# Reshaping a nanobody against UPF0235 protein C4532_01160

The target was the bacterial UPF0235 protein C4532_01160. Its site was a patch of strands bordered by a stretch near the C-terminus.

Target sequence: MAYLQGTEQGTVVNVRVQPRSSVNGVAGVADDCLKVRVNAPPIEGAANEACRELLAKAFGIGKARVEILSGSKSRTKRILLKNLDEGTASDRIARLLQEYRPKR

Starting nanobody: QVQLVESGGGSVQAGGSLRLSCAASGSTLSRYTMAWFRQAPGKGREGVAVIRRRTAYADAVKGRFTISQDNAKNTLYLQMNSLKPEDTAMYYCAASKMRFLFPPDFIEDDMDYWGQGTQVTVSS

Folding the sequences together gives this model.
Amino acid sequence: MAYLQGTEQGTVVNVRVQPRSSVNGVAGVADDCLKVRVNAPPIEGAANEACRELLAKAFGIGKARVEILSGSKSRTKRILLKNLDEGTASDRIARLLQEYRPKR
Amino acid sequence: QVQLVESGGGSVQAGGSLRLSCAASGSTLSRYTMAWFRQAPGKGREGVAVIRRRTAYADAVKGRFTISQDNAKNTLYLQMNSLKPEDTAMYYCAASKMRFLFPPDFIEDDMDYWGQGTQVTVSS
Repeated sequence: MAYLQGTEQGTVVNVRVQPRSSVNGVAGVADDCLKVRVNAPPIEGAANEACRELLAKAFGIGKARVEILSGSKSRTKRILLKNLDEGTASDRIARLLQEYRPKR
Repeated sequence: QVQLVESGGGSVQAGGSLRLSCAASGSTLSRYTMAWFRQAPGKGREGVAVIRRRTAYADAVKGRFTISQDNAKNTLYLQMNSLKPEDTAMYYCAASKMRFLFPPDFIEDDMDYWGQGTQVTVSS
């Protein structure tokens, strides 16, 4: 997966953040990034903490296992999911995509 | 890469129907998540309906609007029934390379390609 990379420490995710959204959550998957939305003001640290929380929830891991490696002041971030292998991370995103269903 | 051209807008009385079309060229619609957006005067551009393999709708139009596409004609449609004055807006066709999760909160920043829009006016 172009947006996921397995390492000895876990899985690194390429994330693009849309700030000032009405919701916090994973929005979708593009070729080279996982796009997320955060409902946070553009103040230091707020968007980063919202991002860590939503990724922890989406991947089913504790927030302490979510570490921003680079891009703390950028919309584009590299984020480590500690002790989560790439296959498991990929499966969790695939399930989210499969659970998408439009309402009638 | 993909070029989008809307048509089918116009004026109609409340309760009436319109069908919008969006002709695509330069690429096939099946490669994209396709959506309709609308922008009322003085308001932001908001998502109305989306389709990639399945459909989803904004709450305000559920049961009244239907999004569909004809891959053979490379054309996206929006069938609008039981129109209300609140539906008055410029309607835009849009395409995204993104695969959306959950009920798509499809906002304009998620779209890669846009048409020029077609006006829909619903009078009382």

Every structure and outcome here was computed, and no affinity was measured. Numbering runs sequentially along each chain, without an antibody scheme. Substitutions were always in the nanobody, in CDR3 unless noted, and each variant was compared with the parent, the best design so far.

## Round 1: position 103

We begin with glutamine in place of Pro103, which had no steady contact with the target. Predicted binding was reduced, and the variant could not be placed reliably. Proline restricts the backbone, so it may have been shaping the loop.

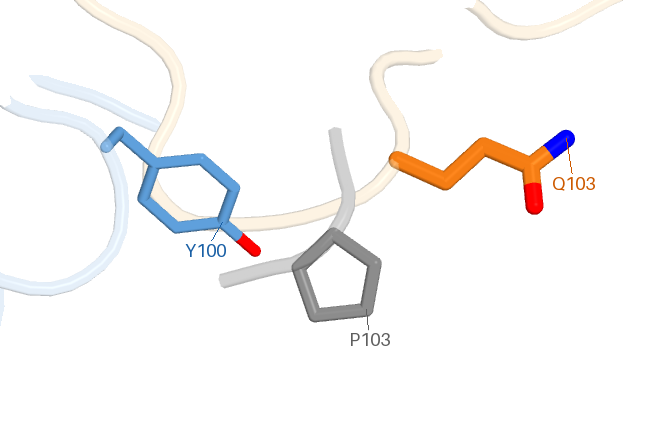
Glutamine in place of Pro103 near target Tyr100, with the old side chain gray, the new one orange and the target blue. Only one of the repeated predictions is pictured each time, with dashes for its possible hydrogen bonds; the text counts only contacts that most of the models share.

## Round 2: positions 56 and 100

Valine went in place of Ala56 in CDR2, and tyrosine in place of Phe100. The alanine had no lasting contact, while the phenylalanine grazed target Ala27, Gly28 and Leu97. The pair underperformed in silico. Its position on the target was uncertain, leaving no contacts to explain why.

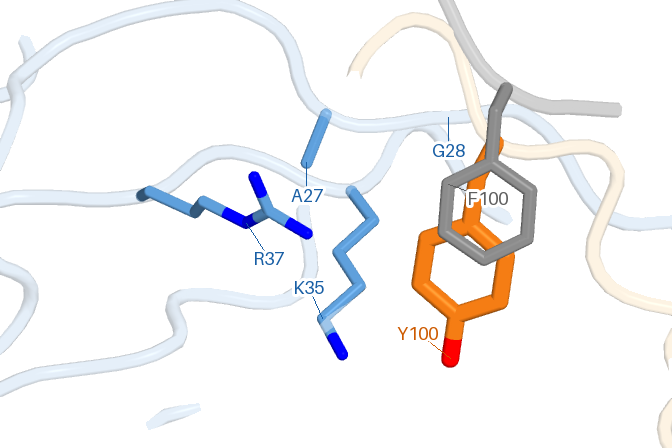
Tyrosine in place of Phe100, with target Ala27, Gly28, Lys35 and Arg37.

## Round 3: positions 101 and 104

Next came methionine in place of Leu101 and serine in place of Pro104. Leu101 lay against target Val26, Ala27, Gly28, Leu96 and Leu97 and shared a backbone hydrogen bond with Ala27, whereas Pro104 had no steady partner. The predicted effect was negative, with no dependable binding mode. Either substitution could have added unhelpful flexibility.

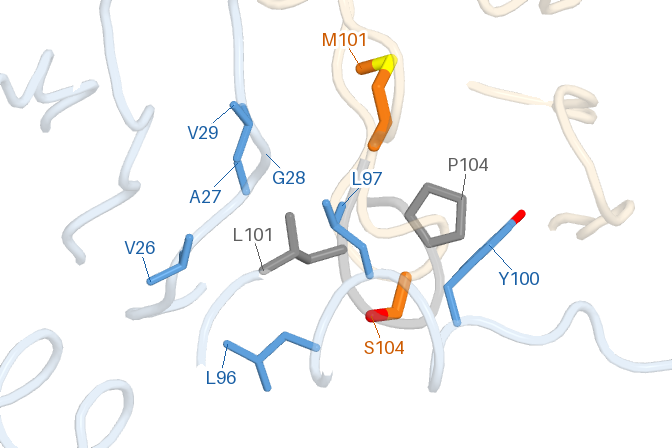
Methionine in place of Leu101 and serine in place of Pro104, overlaid on the parent's pose by target Val26 to Val29, Leu96 and Leu97.

## Round 4: positions 100 and 103

Tyrosine in place of Phe100, which brushed target Ala27, Gly28 and Leu97, was paired with leucine in place of Pro103, which made no regular contact. This variant was predicted to bind more weakly and had no trustworthy placement. Losing the proline may again have mattered, though the tyrosine could also have contributed.

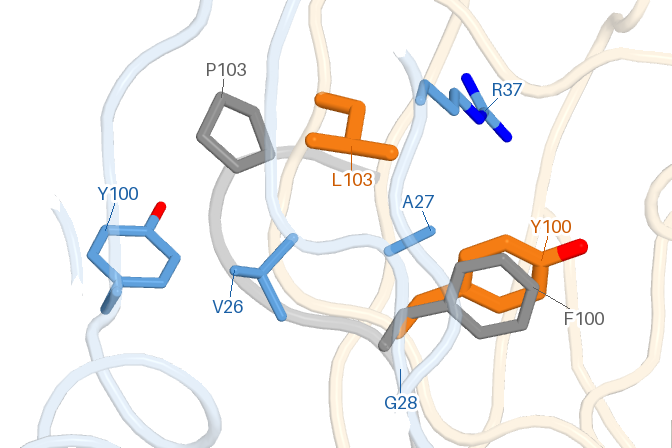
Tyrosine in place of Phe100 and leucine in place of Pro103, with target Val26 to Gly28, Arg37 and Tyr100.

## Round 5: position 101

Here the substitution was alanine in place of Leu101, whose contacts spanned target Val26 to Gly28, Leu96 and Leu97. Predicted binding was greatly improved, and this became the parent.

Ala101 kept the backbone bond to target Ala27, yet touched only Val26 and Ala27. Leucine had probably crowded the site: nanobody Phe102 now formed a backbone bond with target Leu96, and Arg99 a salt bridge with target Glu99.

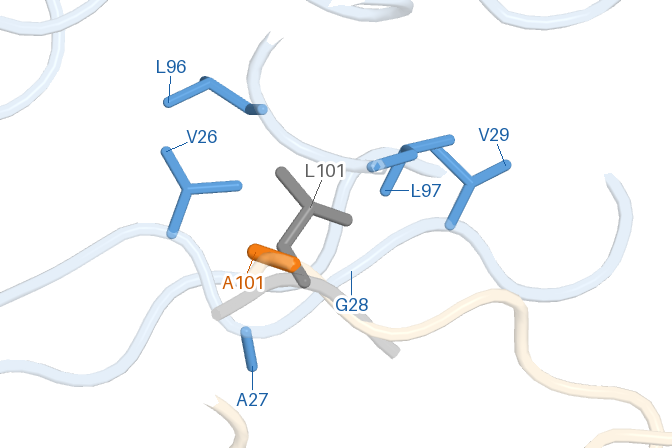
Alanine in place of Leu101, with target Val26 to Val29, Leu96 and Leu97.

## Round 6: positions 99 and 110

This round put leucine in place of Arg99 and alanine in place of Asp110. Besides pairing with target Glu99, Arg99 touched Leu97 and bonded to Val29 through its backbone. Asp110 formed salt bridges with target Lys35 and Arg37. The variant underperformed badly in silico and could not be positioned with confidence. Leaving those basic residues without their acidic partner was one possible cause.

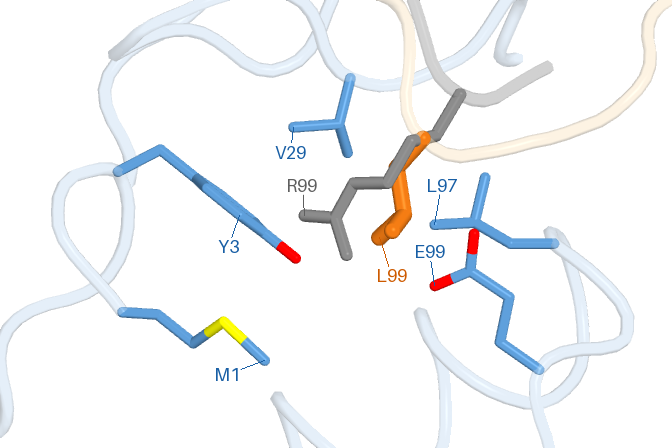
Leucine in place of Arg99, overlaid on the parent's pose by target Val29, Leu97 and Glu99.

## Round 7: positions 98 and 99

Tyrosine was tried in place of Met98, with lysine in place of Arg99. The methionine rested against target Ala27, Gly28, Ala30 and Lys35, and the arginine engaged Val29, Leu97 and Glu99. Predicted binding was sharply reduced, and no reliable complex emerged. Lysine preserved the charge, so shape may have been the problem at either position.

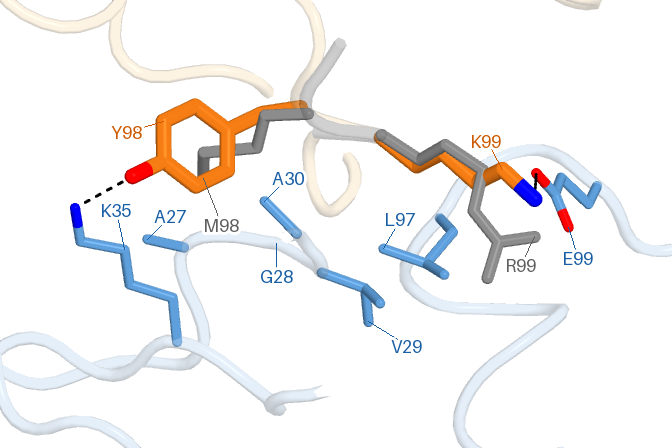
Tyrosine in place of Met98 and lysine in place of Arg99, with target Ala27 to Ala30, Lys35 and Glu99.

## Round 8: position 98

The only substitution was valine in place of Met98, which stretched across target Ala27, Gly28, Ala30 and Lys35. The predicted effect was strongly negative, and the placement became uncertain. Valine is also nonpolar, but short and branched, so it probably could not cover the same surface.

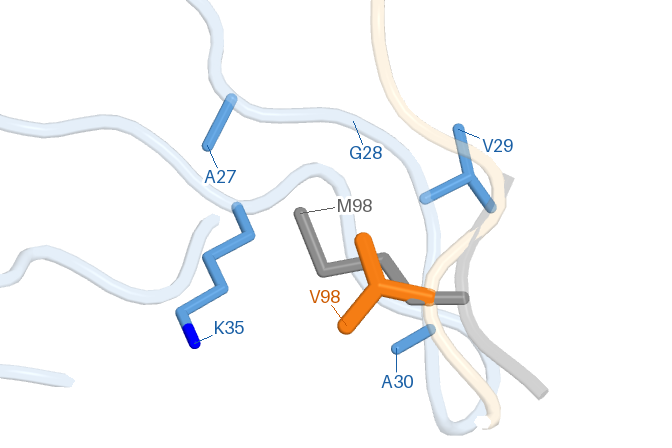
Valine in place of Met98, with target Ala27 to Ala30 and Lys35.

## Round 9: position 98

Now consider lysine in place of Met98, on that same patch beside target Lys35. This variant was predicted to bind far more weakly, without a convincing pose. Lysine had the reach, but would have brought positive charge to small nonpolar residues and another lysine. The position seemed to need both length and nonpolar character.

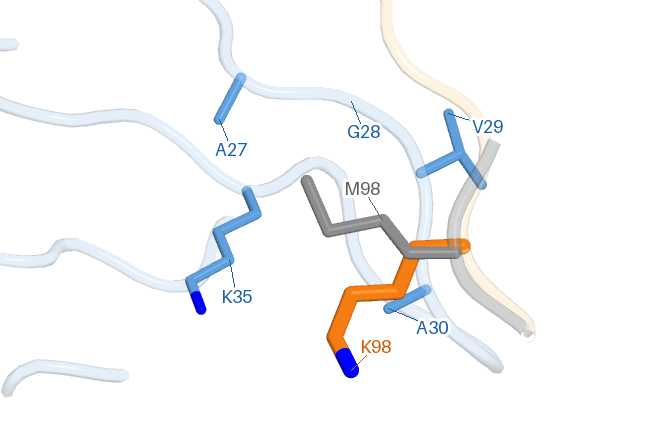
Lysine in place of Met98, overlaid on the parent's pose by target Ala27 to Ala30 and Lys35.

## Round 10: positions 102 and 110

Leucine went in place of both Phe102 and Asp110. Phe102 touched target Gln98 and bonded to the Leu96 backbone, while Asp110 paired with target Lys35 and Arg37. Predicted binding was greatly reduced, with no dependable model of the complex. As in round 6, losing the acid was a plausible but unisolated cause.

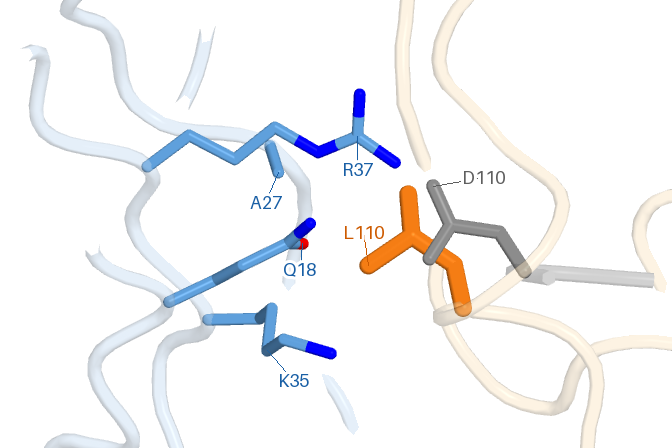
Leucine in place of Asp110, with target Gln18, Ala27, Lys35 and Arg37.

## Round 11: positions 99 and 102

This variant carried isoleucine in place of Arg99 and asparagine in place of Phe102. The arginine contacted target Val29, Leu97 and Glu99, and the phenylalanine Leu96 and Gln98. It outperformed the parent in silico, and both substitutions were carried forward.

Ile99 gave up the salt bridge but kept the backbone bond, nestling against target Val29, Leu97 and Glu99. Asn102 preserved its predecessor's contacts. Elsewhere, nanobody Arg52 reached target Glu99, and Phe100 and Pro104 engaged target Gln98, while Arg54 left Gln98 and Asp110 lost target Lys35. Better nonpolar packing at 99 or a smaller, polar residue at 102 may have helped.

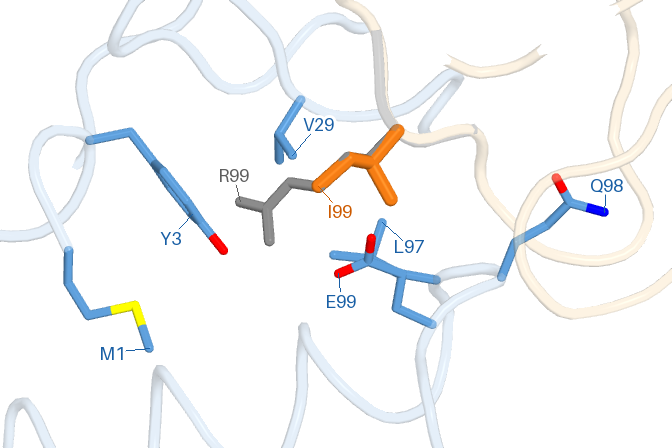
Isoleucine in place of Arg99, with target Val29 and Leu97 to Glu99.

## Round 12: positions 99 and 105

Tyrosine was introduced in place of Ile99, which sat against target Val29, Leu97 and Glu99, and in place of Asp105, whose backbone bonded to target Arg37. The predicted effect was large and negative.

Tyr99 retained the backbone bond and Glu99 contact but lost the packing with Val29 and Leu97. Tyr105 kept its bond to Arg37, touched Val23 and Arg37, and hydrogen-bonded to target Ser22. Salt bridges also appeared from nanobody Arg53 to target Glu99 and from Asp110 to target Lys35. These gains apparently could not offset the lost packing or lost acid.

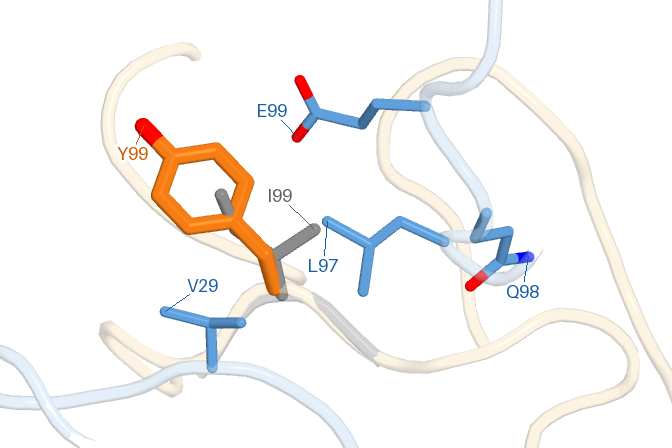
Tyrosine in place of Ile99, with target Val29 and Leu97 to Glu99.

## Round 13: position 101

Leucine returned in place of Ala101, which touched target Val26 and Ala27 and bonded to the latter's backbone. Predicted binding was steeply reduced, and the nanobody had no reliable placement. This reversal of round 5 supported the idea that space here was tight.

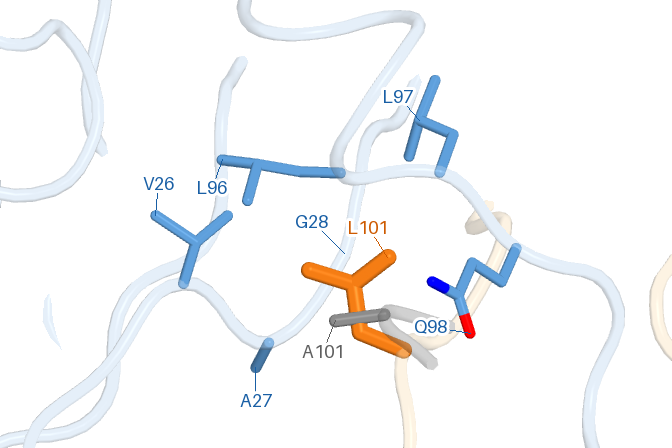
Leucine in place of Ala101, with target Val26 to Gly28 and Leu96 to Gln98.

## Round 14: positions 99 and 110

The substitutions were lysine in place of Ile99, a neighbor of target Val29, Leu97 and Glu99, and phenylalanine in place of Asp110, the partner of target Arg37. The pair underperformed by a wide margin in silico.

Lys99 kept the backbone bond and paired with Glu99, but lost the nonpolar contacts. Phe110 lay against target Gln18, Ala27 and Arg37 with no salt bridge. Nanobody Met98 gained target Val29, while Arg52 and Arg53 left Glu99. The lysine may simply have displaced an existing charge partner.

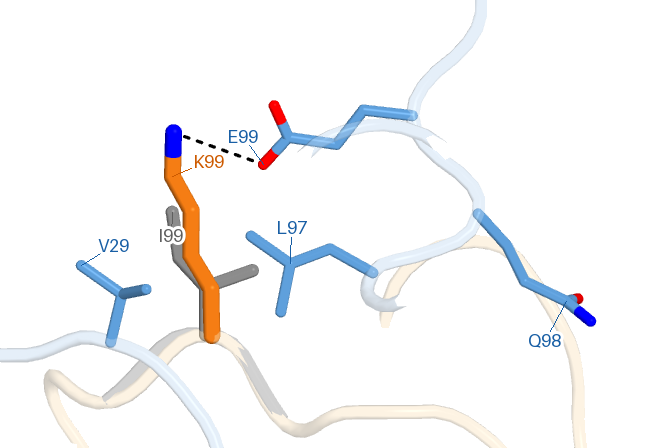
Lysine in place of Ile99, with target Val29 and Leu97 to Glu99.

## Round 15: positions 100 and 109

Tyrosine in place of Phe100 came with asparagine in place of Asp109. Phe100 now shared a backbone bond with target Gln98, and Asp109 had no steady contact. The variant was predicted to bind more tightly and became the parent.

Tyr100 kept that bond and also leaned against Gln98, while Asn109 still had no regular partner. The added contact or the removed charge could have been responsible. This tyrosine had appeared in rounds 2 and 4, so its value may have depended on the surrounding residues.

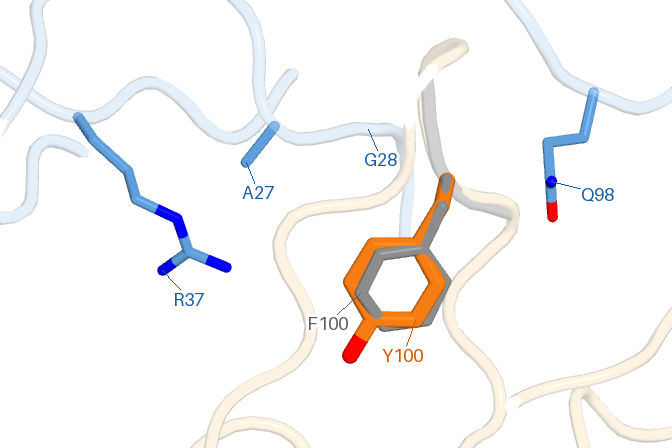
Tyrosine in place of Phe100, with target Ala27, Gly28, Arg37 and Gln98.

## Round 16: positions 101 and 102

This round restored leucine in place of Ala101 and phenylalanine in place of Asn102. The alanine contacted target Val26 and Ala27, and the asparagine Leu96 and Gln98. The predicted effect was strongly negative, leaving the binding mode unresolved. Given round 13, crowding by leucine may have been enough.

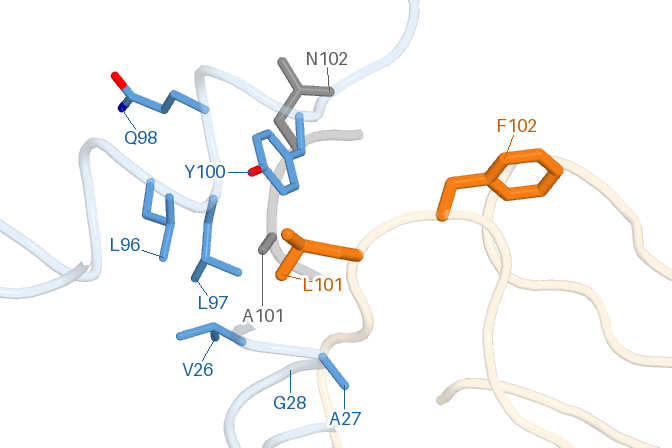
Leucine in place of Ala101 and phenylalanine in place of Asn102, with target Val26 to Gly28 and Leu96 to Gln98.

## Round 17: positions 52 and 101

Asparagine went in place of Arg52, the CDR2 salt-bridge partner of target Glu99, and serine in place of Ala101, beside target Val26 and Ala27. Predicted binding was much reduced.

The pose shifted, and Asn52 found no steady partner. Ser101 kept the backbone bond and added hydrogen bonds to the Val26 and Ala27 backbone, but nanobody Ile99 lost target Glu99, and Tyr100 lost target Gln98. Either the missing charge or the new hydroxyl could have moved the loop.

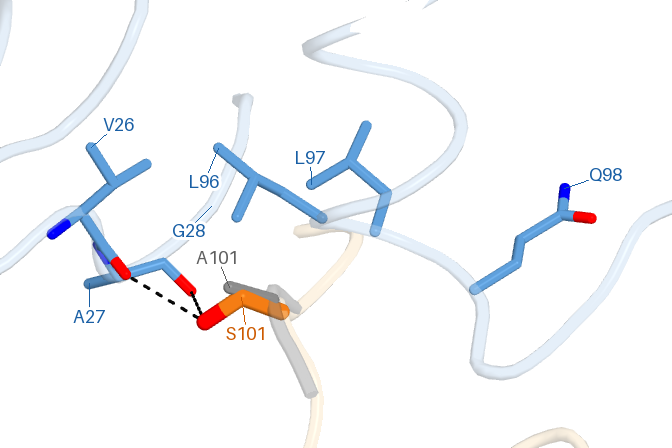
Serine in place of Ala101, with target Val26 to Gly28 and Leu96 to Gln98.

## Round 18: positions 54 and 100

Next were lysine in place of Arg54 in CDR2 and aspartate in place of the nanobody's Tyr100. Arg54 hydrogen-bonded to the backbone of the target's own Tyr100, while the nanobody's tyrosine held target Gln98. The variant was predicted to bind far more weakly and could not be placed dependably. Losing the ring or arginine's bonding geometry might explain it.

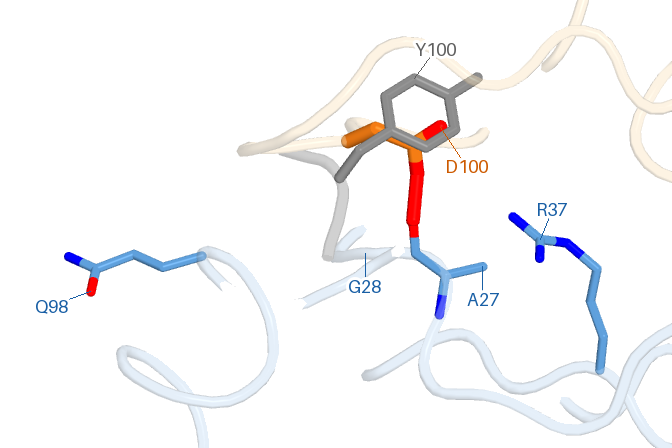
Aspartate in place of nanobody Tyr100, with target Ala27, Gly28, Arg37 and Gln98.

## Round 19: positions 99 and 102

Methionine was put in place of Ile99, which touched target Val29, Leu97 and Glu99, and histidine in place of Asn102, which touched target Gln98. The pair greatly underperformed in silico.

Both kept their backbone bonds, to target Val29 and Leu96 respectively, but lost their packing. Nanobody Arg52 lost its salt bridge, and Tyr100 and Pro104 no longer rested on target Gln98. Backbone pairing evidently needed well-fitting side chains too.

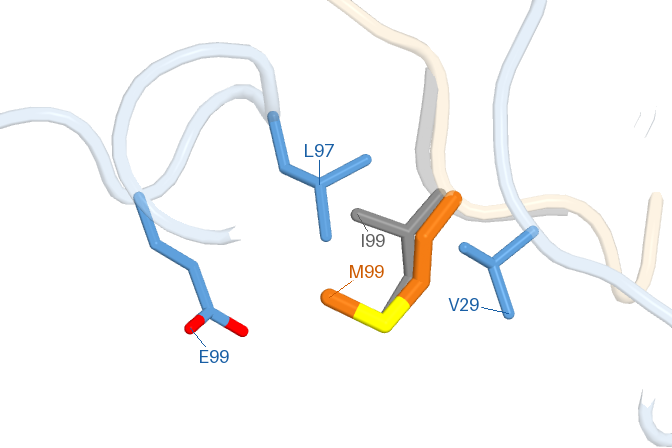
Methionine in place of Ile99, with target Val29, Leu97 and Glu99.

## What this target wants from a binder

The best design came from round 15, carrying Ile99, Tyr100, Ala101, Asn102 and Asn109. It was predicted to bind far more tightly than the start, with a confidently modelled interface.

Final nanobody: QVQLVESGGGSVQAGGSLRLSCAASGSTLSRYTMAWFRQAPGKGREGVAVIRRRTAYADAVKGRFTISQDNAKNTLYLQMNSLKPEDTAMYYCAASKMIYANPPDFIENDMDYWGQGTQVTVSS

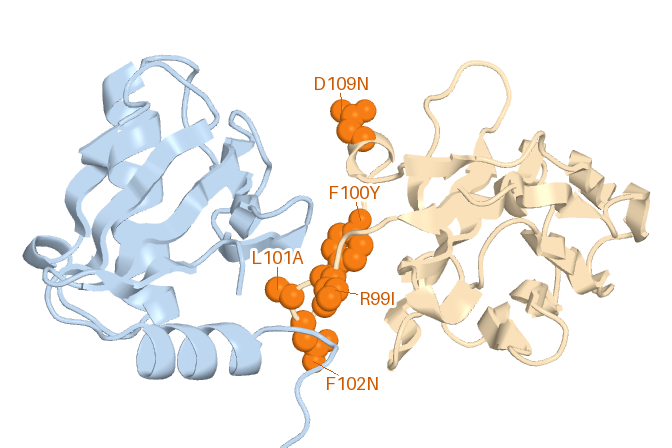
The final complex, with the target pale blue, the nanobody pale orange and side chains that differ from the start as orange spheres.

The predictions favored a CDR3 whose backbone at 99 to 102 bonded to target Val29, Gln98, Ala27 and Leu96, respectively. The clearest side-chain preferences, each tested alone, were small alanine at 101 and long, nonpolar methionine at 98. Isoleucine at 99, aromatic tyrosine at 100 and polar asparagine at 102 were favored only in combinations.

Around that core, the predictions favored keeping nanobody Asp105 and Asp110 opposite target Arg37, Arg52 opposite target Glu99, and Arg54 by the target's Tyr100 backbone, though none was tested alone. They argued against leucine at 101, valine or lysine at 98, replacing Pro103, and trading snug packing near target Val29, Leu97 and Gln98 for extra polar contacts.